# Fitting a helical minibinder to a YphP/YqiW oxidoreductase

How can a small protein cover a surface that is greasy in one place, charged in another and little more than bare backbone in between? That is the problem posed by this site on a bacterial bacillithiol system oxidoreductase of the YphP/YqiW family. It combines a helix rich in methionine and aromatic residues, a stretch of cysteines and glycines, and polar loops flanked by charged side chains.

Target sequence: MVMSFDSYMRDMVQPMREDLTRIGVKELLTPEQAAETLENSEGTLLLVINSVCGCAAGQCRPGVAKALQNEVKPDHLYTVFAGQEKEATAKAREYLAPYPPSSPSIALFKDGQLVHFIQRHQIEDRSADMIAGDLTDAFEKYCK

The binder has 64 residues and meets this surface with two helices.

Starting design: DSLLHRYMRELFRKSMREILEEKGKLTEEEIQRQFRFFKENYRKYYGEEVVRALEEGMEDARNL

This is the structural model for those sequences.
Amino acid sequence: MVMSFDSYMRDMVQPMREDLTRIGVKELLTPEQAAETLENSEGTLLLVINSVCGCAAGQCRPGVAKALQNEVKPDHLYTVFAGQEKEATAKAREYLAPYPPSSPSIALFKDGQLVHFIQRHQIEDRSADMIAGDLTDAFEKYCK
Amino acid sequence: DSLLHRYMRELFRKSMREILEEKGKLTEEEIQRQFRFFKENYRKYYGEEVVRALEEGMEDARNL
């Protein structure tokens, strides 16, 4: 089997997507999907901005996975992949105004309002366990 | 170079480009910090070839 570099890149990124999809997080692959999902959303919604960076691999995705084991958690679970689905990511970021672009990052919405946001620098400075605790606290506060 | 080597080098370069776009600058201090994150989180899965690829990615980042 001869793989092009582009095919190899797609295959090597796939496990990073599956770190989230295996635990029930759905991918938003187009700006239309992002808009349909985030515009006027009801209930609680987690949006993970996924990334290829080391802190996404070591801290963000594992922290999300651990937090989602909590009994209290958001109604809807979504992700966009920064740098892979650039248009979907840009659209999703419109709902995170006025925060500047930040990847990886983790947003919690309640009834269409951003109520909790963990930025890249907050991910880089903390372990996966600390990020999970931060998220679980937010889930207990907003997702009941 | 192997596909894994090229992949890891490009992965690092893309991550540095994201920082440059998000923050407007990419300092040597940041490049070194990100190298450590990548090394810590990817070496255990892909072996020492990752380290050489990441070192080359750091040089790429210095030229962004």
């Amino acid at each position: 089997m001869v793989m092009s570099f582009d095919s190899y890149m797609r295959d090597m990124v796939q496990p990073m997507r599956e770190d989230l999809t295996r635990i029930g997080v759905k991918e938003l692959l187009t700006p239309e999907q992002a808009a349909e999902t985030l515009e006027n959303s009801e209930g609680t919604l987690l949006l993970v901005i996924n990334s290829v960076c080391g802190c996404a691999a070591g801290q963000c995705r594992p922290g999300v996975a651990k937090a989602l084991q909590n009994e209290v958690k958001p109604d809807h679970l979504y992700t966009v992949f920064a740098g892979q689905e650039k248009e979907a990511t840009a659209k999703a970021r419109e709902y995170l105004a006025p925060y500047p672009p930040s990847s990886p990052s983790i947003a919690l919405f309640k009834d269409g309002q951003l109520v909790h946001f963990i930025q890249r620098h907050q991910i880089e400075d903390r372990s996966a366990d600390m990020i999970a605790g931060d998220l679980t606290d937010a889930f207990e506060k907003y997702c009941k | 170079d192997s596909l894994l080597h090229r992949y890891m080098r490009e992965l690092f370069r893309k991550s540095m480009r994201e920082i440059l776009e998000e923050k407007g600058k990419l300092t040597e201090e940041e490049i070194q910090r990100q190298f450590r994150f990548f090394k810590e989180n990817y070496r255990k899965y892909y072996g020492e070839e990752v380290v050489r690829a990441l070192e080359e990615g750091m040089e790429d980042a210095r030229n962004l």

All structures and outcomes here come from computation, and none has been measured in an experiment. Each step makes one or more replacements in the working design, the best binder so far, and is judged against it. Target residues are identified as such, and all others belong to the binder.

## Helix 1 and the target's methionine-rich helix

The first step is Y7I/K14T/E18Y, all in helix 1. Tyr7 rests on target Tyr8, Met9 and Met12, Lys14 grazes target Met9, Gly83 and Gln84, and Glu18 hydrogen-bonds to target Ser51 and Ser103. The variant is predicted to bind worse. It cannot be placed reliably on the target, and the loss cannot be traced to any one replacement.

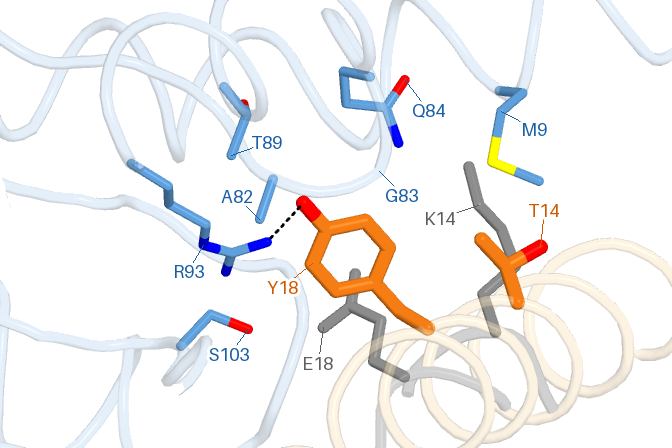
E18Y and K14T near target Met9, Gly83, Gln84 and Ser103, with old side chains in gray, new ones in orange and target residues in blue. These views use one predicted model apiece and draw its polar contacts as dashes; the text counts only contacts that most of the models share.

L4W enlarges a leucine that only brushes target Tyr8 and Met12. Predicted binding is about the same, so the starting design stays. The tryptophan settles against target Met12, while Glu18 loses its hydrogen bond to target Ser103. Extra hydrophobic contact at this edge seems to offer no net benefit.

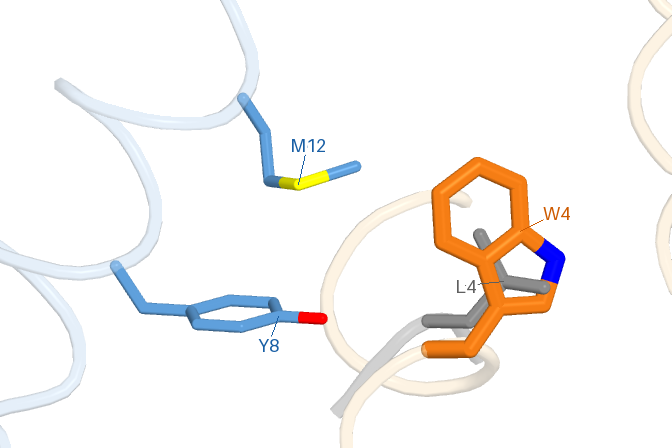
L4W beside target Tyr8 and Met12.

Y7G removes the ring that lies against target Tyr8, Met9 and Met12. This variant is predicted to bind far better and becomes the working design. Glycine hardly reaches the target, but Leu11 now meets target Met9, and Asn41 closes on target Gly54. The tyrosine probably props the partners apart, a reminder that a residue can make contacts and still be in the way.

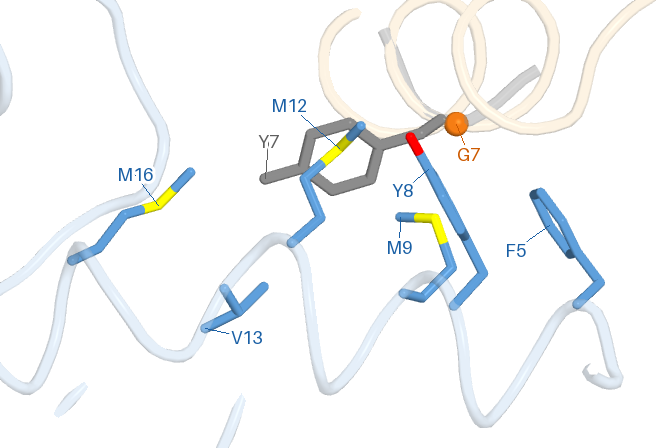
Y7G facing target Phe5, Tyr8, Met9 and Met12.

## The polar loops and helix 2

L4F/E22N/F37Y alters both helices. Leu4 skims target Tyr8 and Met12, and Phe37, in helix 2, covers target Gly54, Cys55 and Glu124. Glu22, in helix 1, forms a salt bridge with target Arg93, lies against target Pro101 and Ser102, and hydrogen-bonds to the backbone and side chain of target Ser103. The prediction is far worse binding, with no dependable structure for the complex. The shorter, neutral asparagine cannot keep the salt bridge, a plausible cause that this step does not isolate.

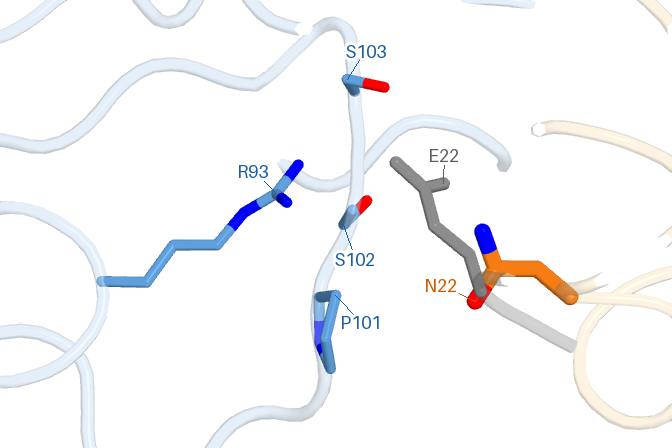
E22N, overlaid on the earlier design's pose, with target Arg93, Pro101, Ser102 and Ser103.

G7Y/E22L/E30Y restores the ring facing the target's methionine-rich helix, puts leucine into Glu22's polar network, and replaces Glu30, which sits near the like charge of target Glu124. The combination is predicted to bind far worse, and its placement is uncertain. Renewed crowding at position 7 and lost polar bonds at position 22 could both contribute, hiding any relief of repulsion at position 30.

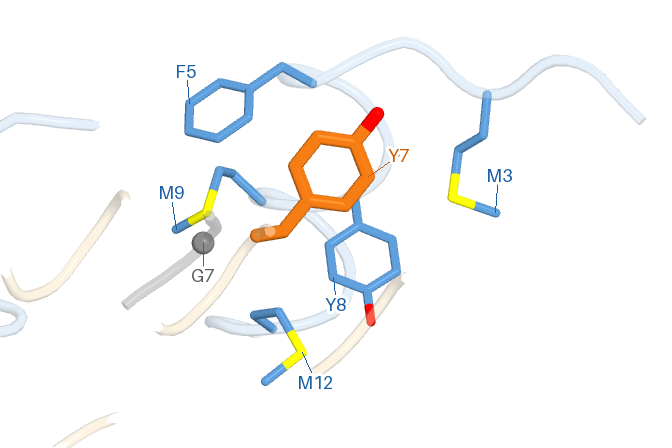
G7Y among target Phe5, Tyr8, Met9 and Met12.

F37K exchanges the ring over target Gly54, Cys55 and Glu124 for a flexible, charged chain. Predicted binding is worse, so Phe37 stays. Lysine still touches target Gly54 and hydrogen-bonds to target Gln59, but Asn41 loses its packing on target Gly54, and Tyr42 its bond to the backbone of target Val52. A flat ring probably covers this glycine-rich surface better than a narrow chain can.

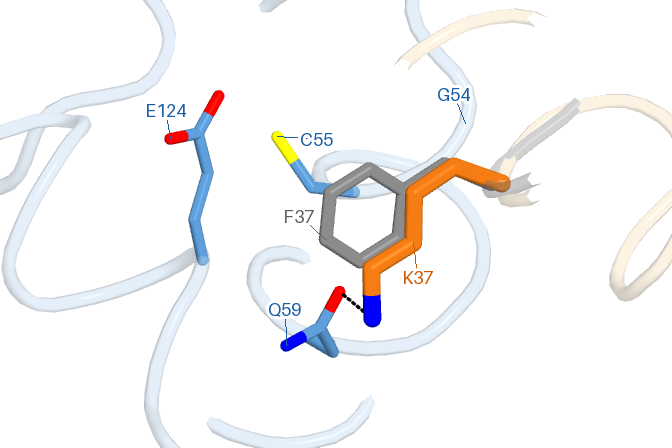
F37K with target Gly54, Cys55, Gln59 and Glu124.

## Around the hydrophobic patch

K14M replaces a helix 1 lysine that has no consistent target contact in the working design. The variant is predicted to bind better, and Met14 is carried forward. It touches target Met9 and Gln84 only lightly, while Ser15 gains contact with target Cys53 and Glu18 with target Gly83. An uncharged chain of similar length may sit more comfortably beside the hydrophobic patch and let its neighbors settle.

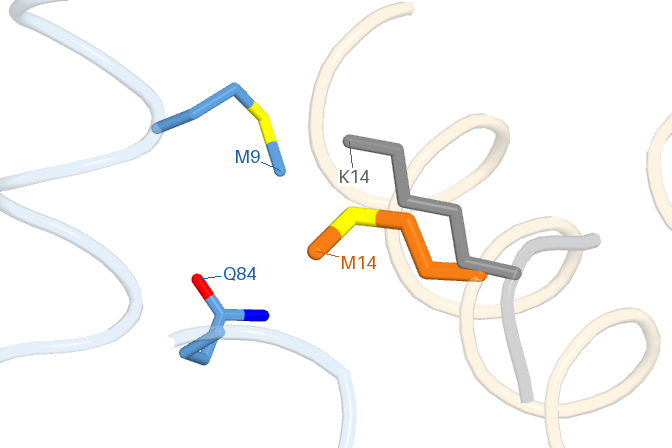
K14M near target Met9 and Gln84.

Y46N shrinks a helix 2 tyrosine that just reaches target Met12. The prediction is essentially unchanged, and Tyr46 is kept. Asparagine finds no lasting partner, and contacts elsewhere shift both ways: Gln34, for example, trades a hydrogen bond to target Glu124 for one to the backbone of target Gly54. The ring seems to contribute little.

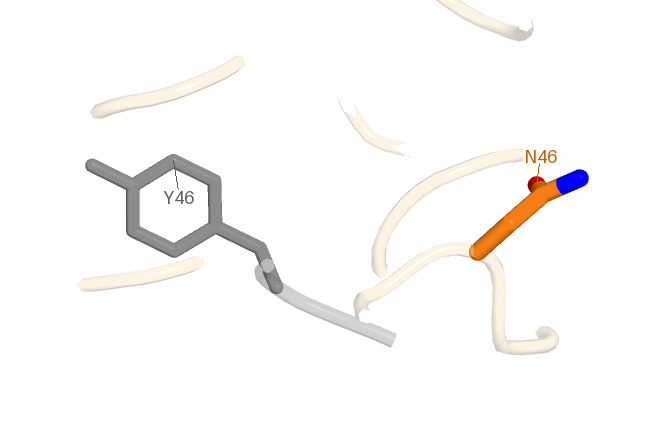
Y46N, with the old binder overlaid on the new pose and no target residue close enough to draw.

F37H places a smaller, more polar ring where phenylalanine covers target Gly54, Cys55 and Glu124. It is predicted to bind about as well and is not adopted. Histidine stays against target Gly54 and Glu124, although Arg33 loses its salt bridge to the latter. Set beside the lysine result, this suggests that a flat shape matters more here than strong hydrophobicity.

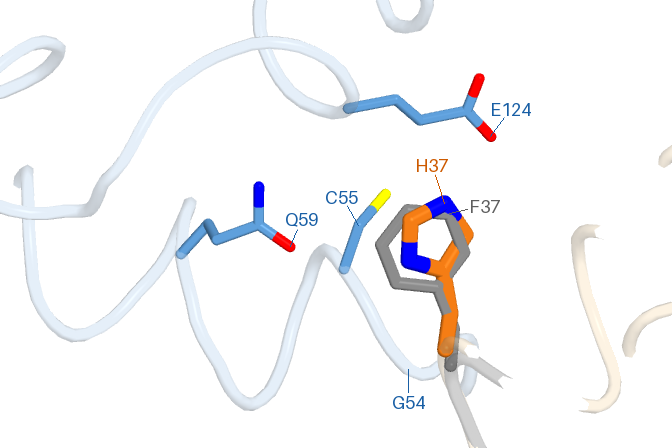
F37H with target Gly54, Cys55, Gln59 and Glu124.

Near the start of helix 1, L3F replaces a leucine that leans on target Tyr8. Predicted binding holds level, and Leu3 remains. Phenylalanine spreads across target Ser4, Phe5 and Tyr8, but as at position 4, wider coverage of the rim appears to earn little.

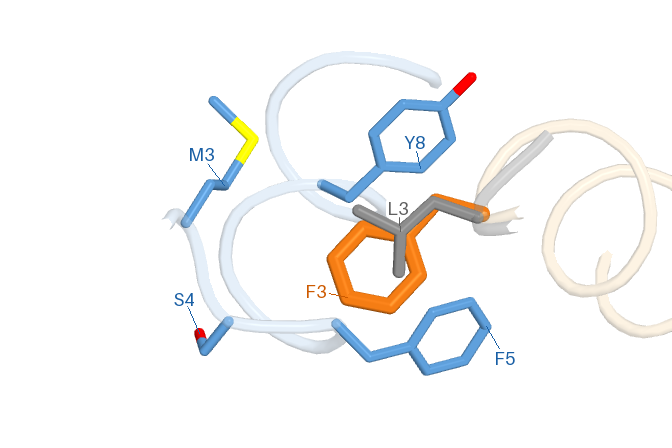
L3F beside target Ser4, Phe5 and Tyr8.

## The binding face of helix 1

R6A/I19K/E22Y changes Arg6, which lies on target Phe5, Ile19, which meets target Arg120, and Glu22, with its bonds to target Arg93 and Ser103. Binding is predicted to be far worse, and no trustworthy arrangement emerges. Lysine may be repelled by the target's arginine, and tyrosine cannot form the salt bridge. Glu22 has again been replaced in a poor variant, but again in company.

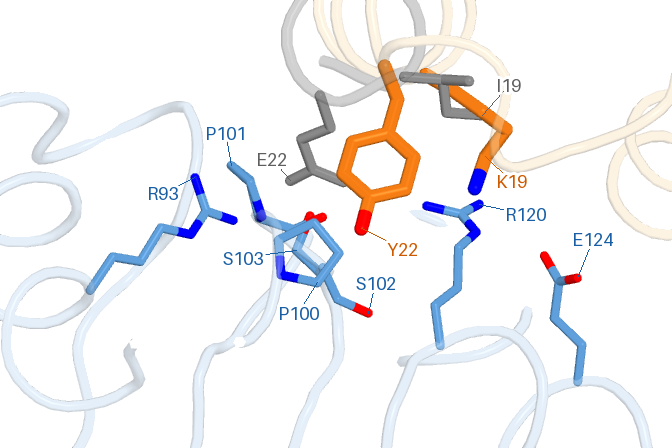
E22Y and I19K, overlaid on the earlier design's pose, near target Arg93, Ser103 and Arg120.

L11Y acts on a leucine nestled among target Met9, Met12, Met16 and Val52. With this replacement alone, the design is predicted to bind far worse. Tyrosine hydrogen-bonds to the backbone of target Met9 and reaches target Val13, but gives up target Met16, and Asn41 loses its packing on target Gly54. The long, polar-tipped ring probably fits this pocket poorly, at a cost that the new bond cannot repay.

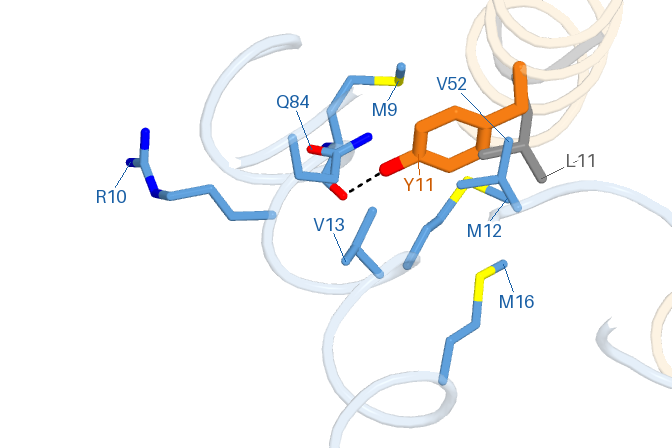
L11Y among target Met9, Met12, Val13, Met16 and Val52.

E18H replaces a glutamate that now lies against target Ala82 and Gly83 and hydrogen-bonds to the latter's backbone. Far worse binding is predicted, so Glu18 stays. Histidine keeps target Ala82 and bonds to target Ser103, but loses target Gly83, while Leu11 slips from target Met12. A flexible carboxylate is likely a better hydrogen-bond acceptor for these loops than a rigid, mostly neutral ring.

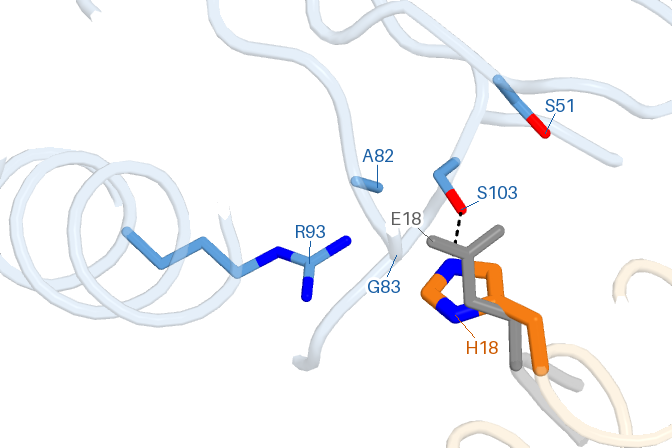
E18H near target Ser51, Ala82, Gly83 and Ser103.

## The target's cysteine stretch and its flanks

In S15A/N41F/Y45K, the outgoing Ser15 touches target Cys53, Asn41 lies against target Gly54 and bonds to its backbone, and Tyr45 has no steady partner. The variant is predicted to bind better, and all three replacements enter the working design. Ala15 contacts target Val52 and Cys53, Phe41 covers target Ala57 and Gly58, and Gln34 now bonds to the backbone of target Gly54. Tyr42 loosens its hold on target Met16 and Val52. Better nonpolar packing may explain the gain, though no single replacement can be credited.

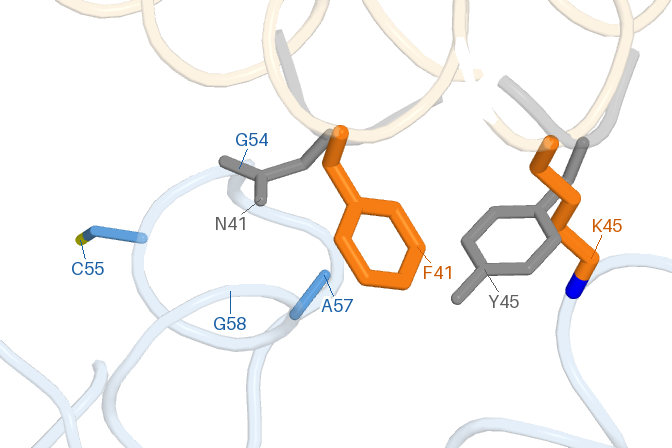
N41F and Y45K, with target Gly54, Cys55, Ala57 and Gly58.

I19R introduces a positive charge where isoleucine now touches target Cys53. The predicted effect is neutral, and Ile19 is retained. Arginine lies against target Arg120, where favorable packing may offset the repulsion between like charges.

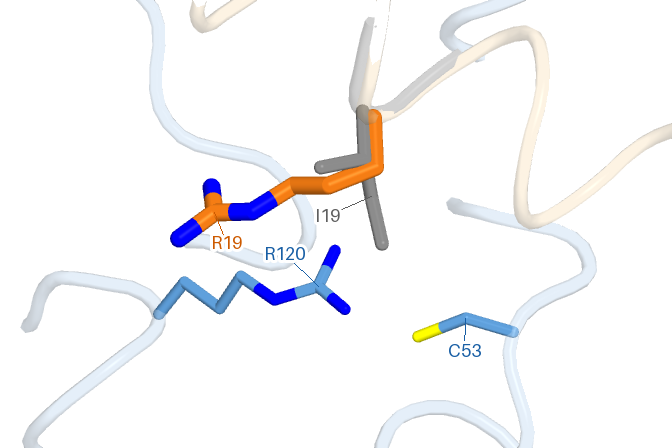
I19R with target Cys53 and Arg120.

L4S/R6K/Y42F changes Leu4, which grazes target Tyr8 and Met12, Arg6, which rests on target Phe5, and Tyr42, now only lightly against target Met16 and Ala57. The result is predicted to bind far worse and has no reliable bound structure. Such modest contacts do not explain so large a loss.

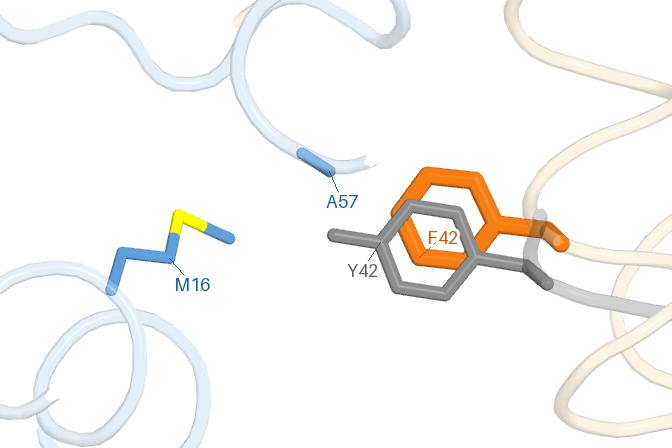
Y42F, overlaid on the earlier design's pose, near target Met16 and Ala57.

F41Q swaps the ring over target Ala57 and Gly58 for an amide-tipped chain. Predicted binding is much the same, so Phe41 stays. Glutamine covers the same target residues, which suggests that this position needs no aromatic ring and that reaching the surface may be enough.

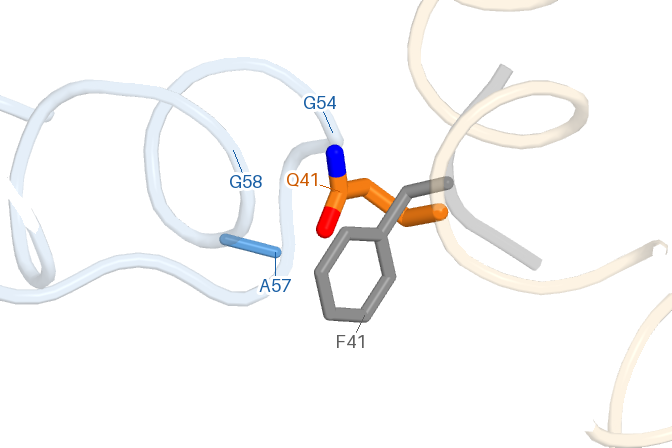
F41Q beside target Gly54, Ala57 and Gly58.

L11I/I19W/F38R alters Leu11, in its pocket of target methionines and Val52, along with Ile19 on target Cys53 and Phe38 on target Cys53 and Gly54. This design is predicted to bind far worse, and its position on the target is unresolved. Branching near the backbone at position 11, bulk at 19 or a buried charge at 38 could each be responsible.

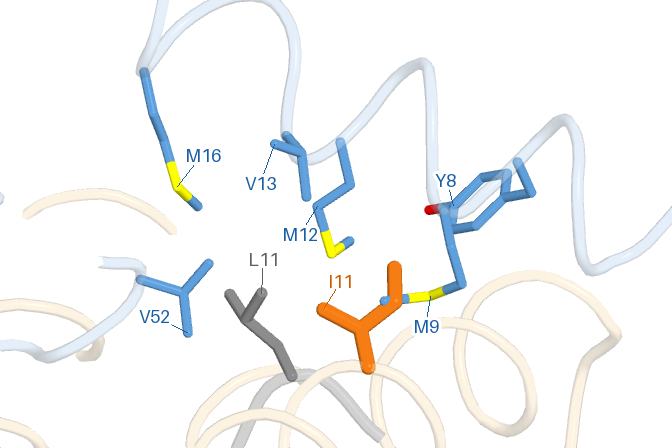
L11I, overlaid on the earlier design's pose, among target Met9, Met12, Met16 and Val52.

E10R reverses the charge of a helix 1 residue lying on target Phe5 and Met9. It makes no appreciable difference to predicted binding and is not kept. Arginine touches the same residues, so the contact probably depends on the hydrocarbon stem that both side chains share.

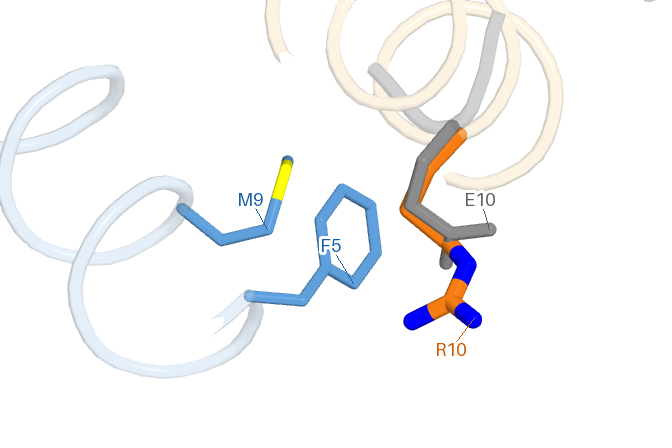
E10R against target Phe5 and Met9.

## The whole interface

The best design overall carries Y7G/K14M/S15A/N41F/Y45K and is predicted to bind far better than the starting design.

Final sequence: DSLLHRGMRELFRMAMREILEEKGKLTEEEIQRQFRFFKEFYRKKYGEEVVRALEEGMEDARNL

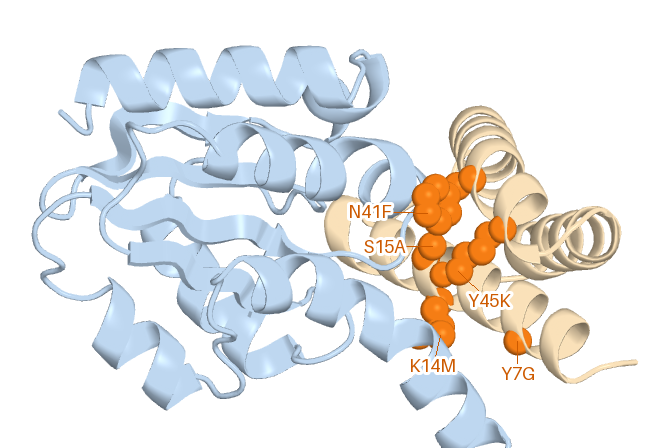
The final complex, with the target in pale blue, the binder in pale orange and side chains that differ from the start as orange spheres.

The predictions favor a binder whose first helix fits closely against the target's methionines: glycine rather than tyrosine at position 7, leucine in the pocket at 11, and methionine rather than lysine at 14, where it ends up against target Val52. Ala15, Ile19 and Phe38 surround target Cys53, though their individual worth is less certain. Position 37 does best with a flat ring such as phenylalanine or histidine, and position 41 accepts phenylalanine or glutamine over target Ala57 and Gly58.

On the polar side, the predictions favor glutamate at 18, facing target Ser51 and Ser103, and at 22, facing target Arg93 and Ser103. The case for Glu18 rests on a single replacement, while that for Glu22 rests on its contacts and on combined replacements.

Larger rings at 3 and 4 and a reversed charge at 10 bring no predicted gain. What the predictions most clearly disfavor is tyrosine's bulk at 7 or 11, lysine at 37, and trading away the carboxylate at 18 for histidine.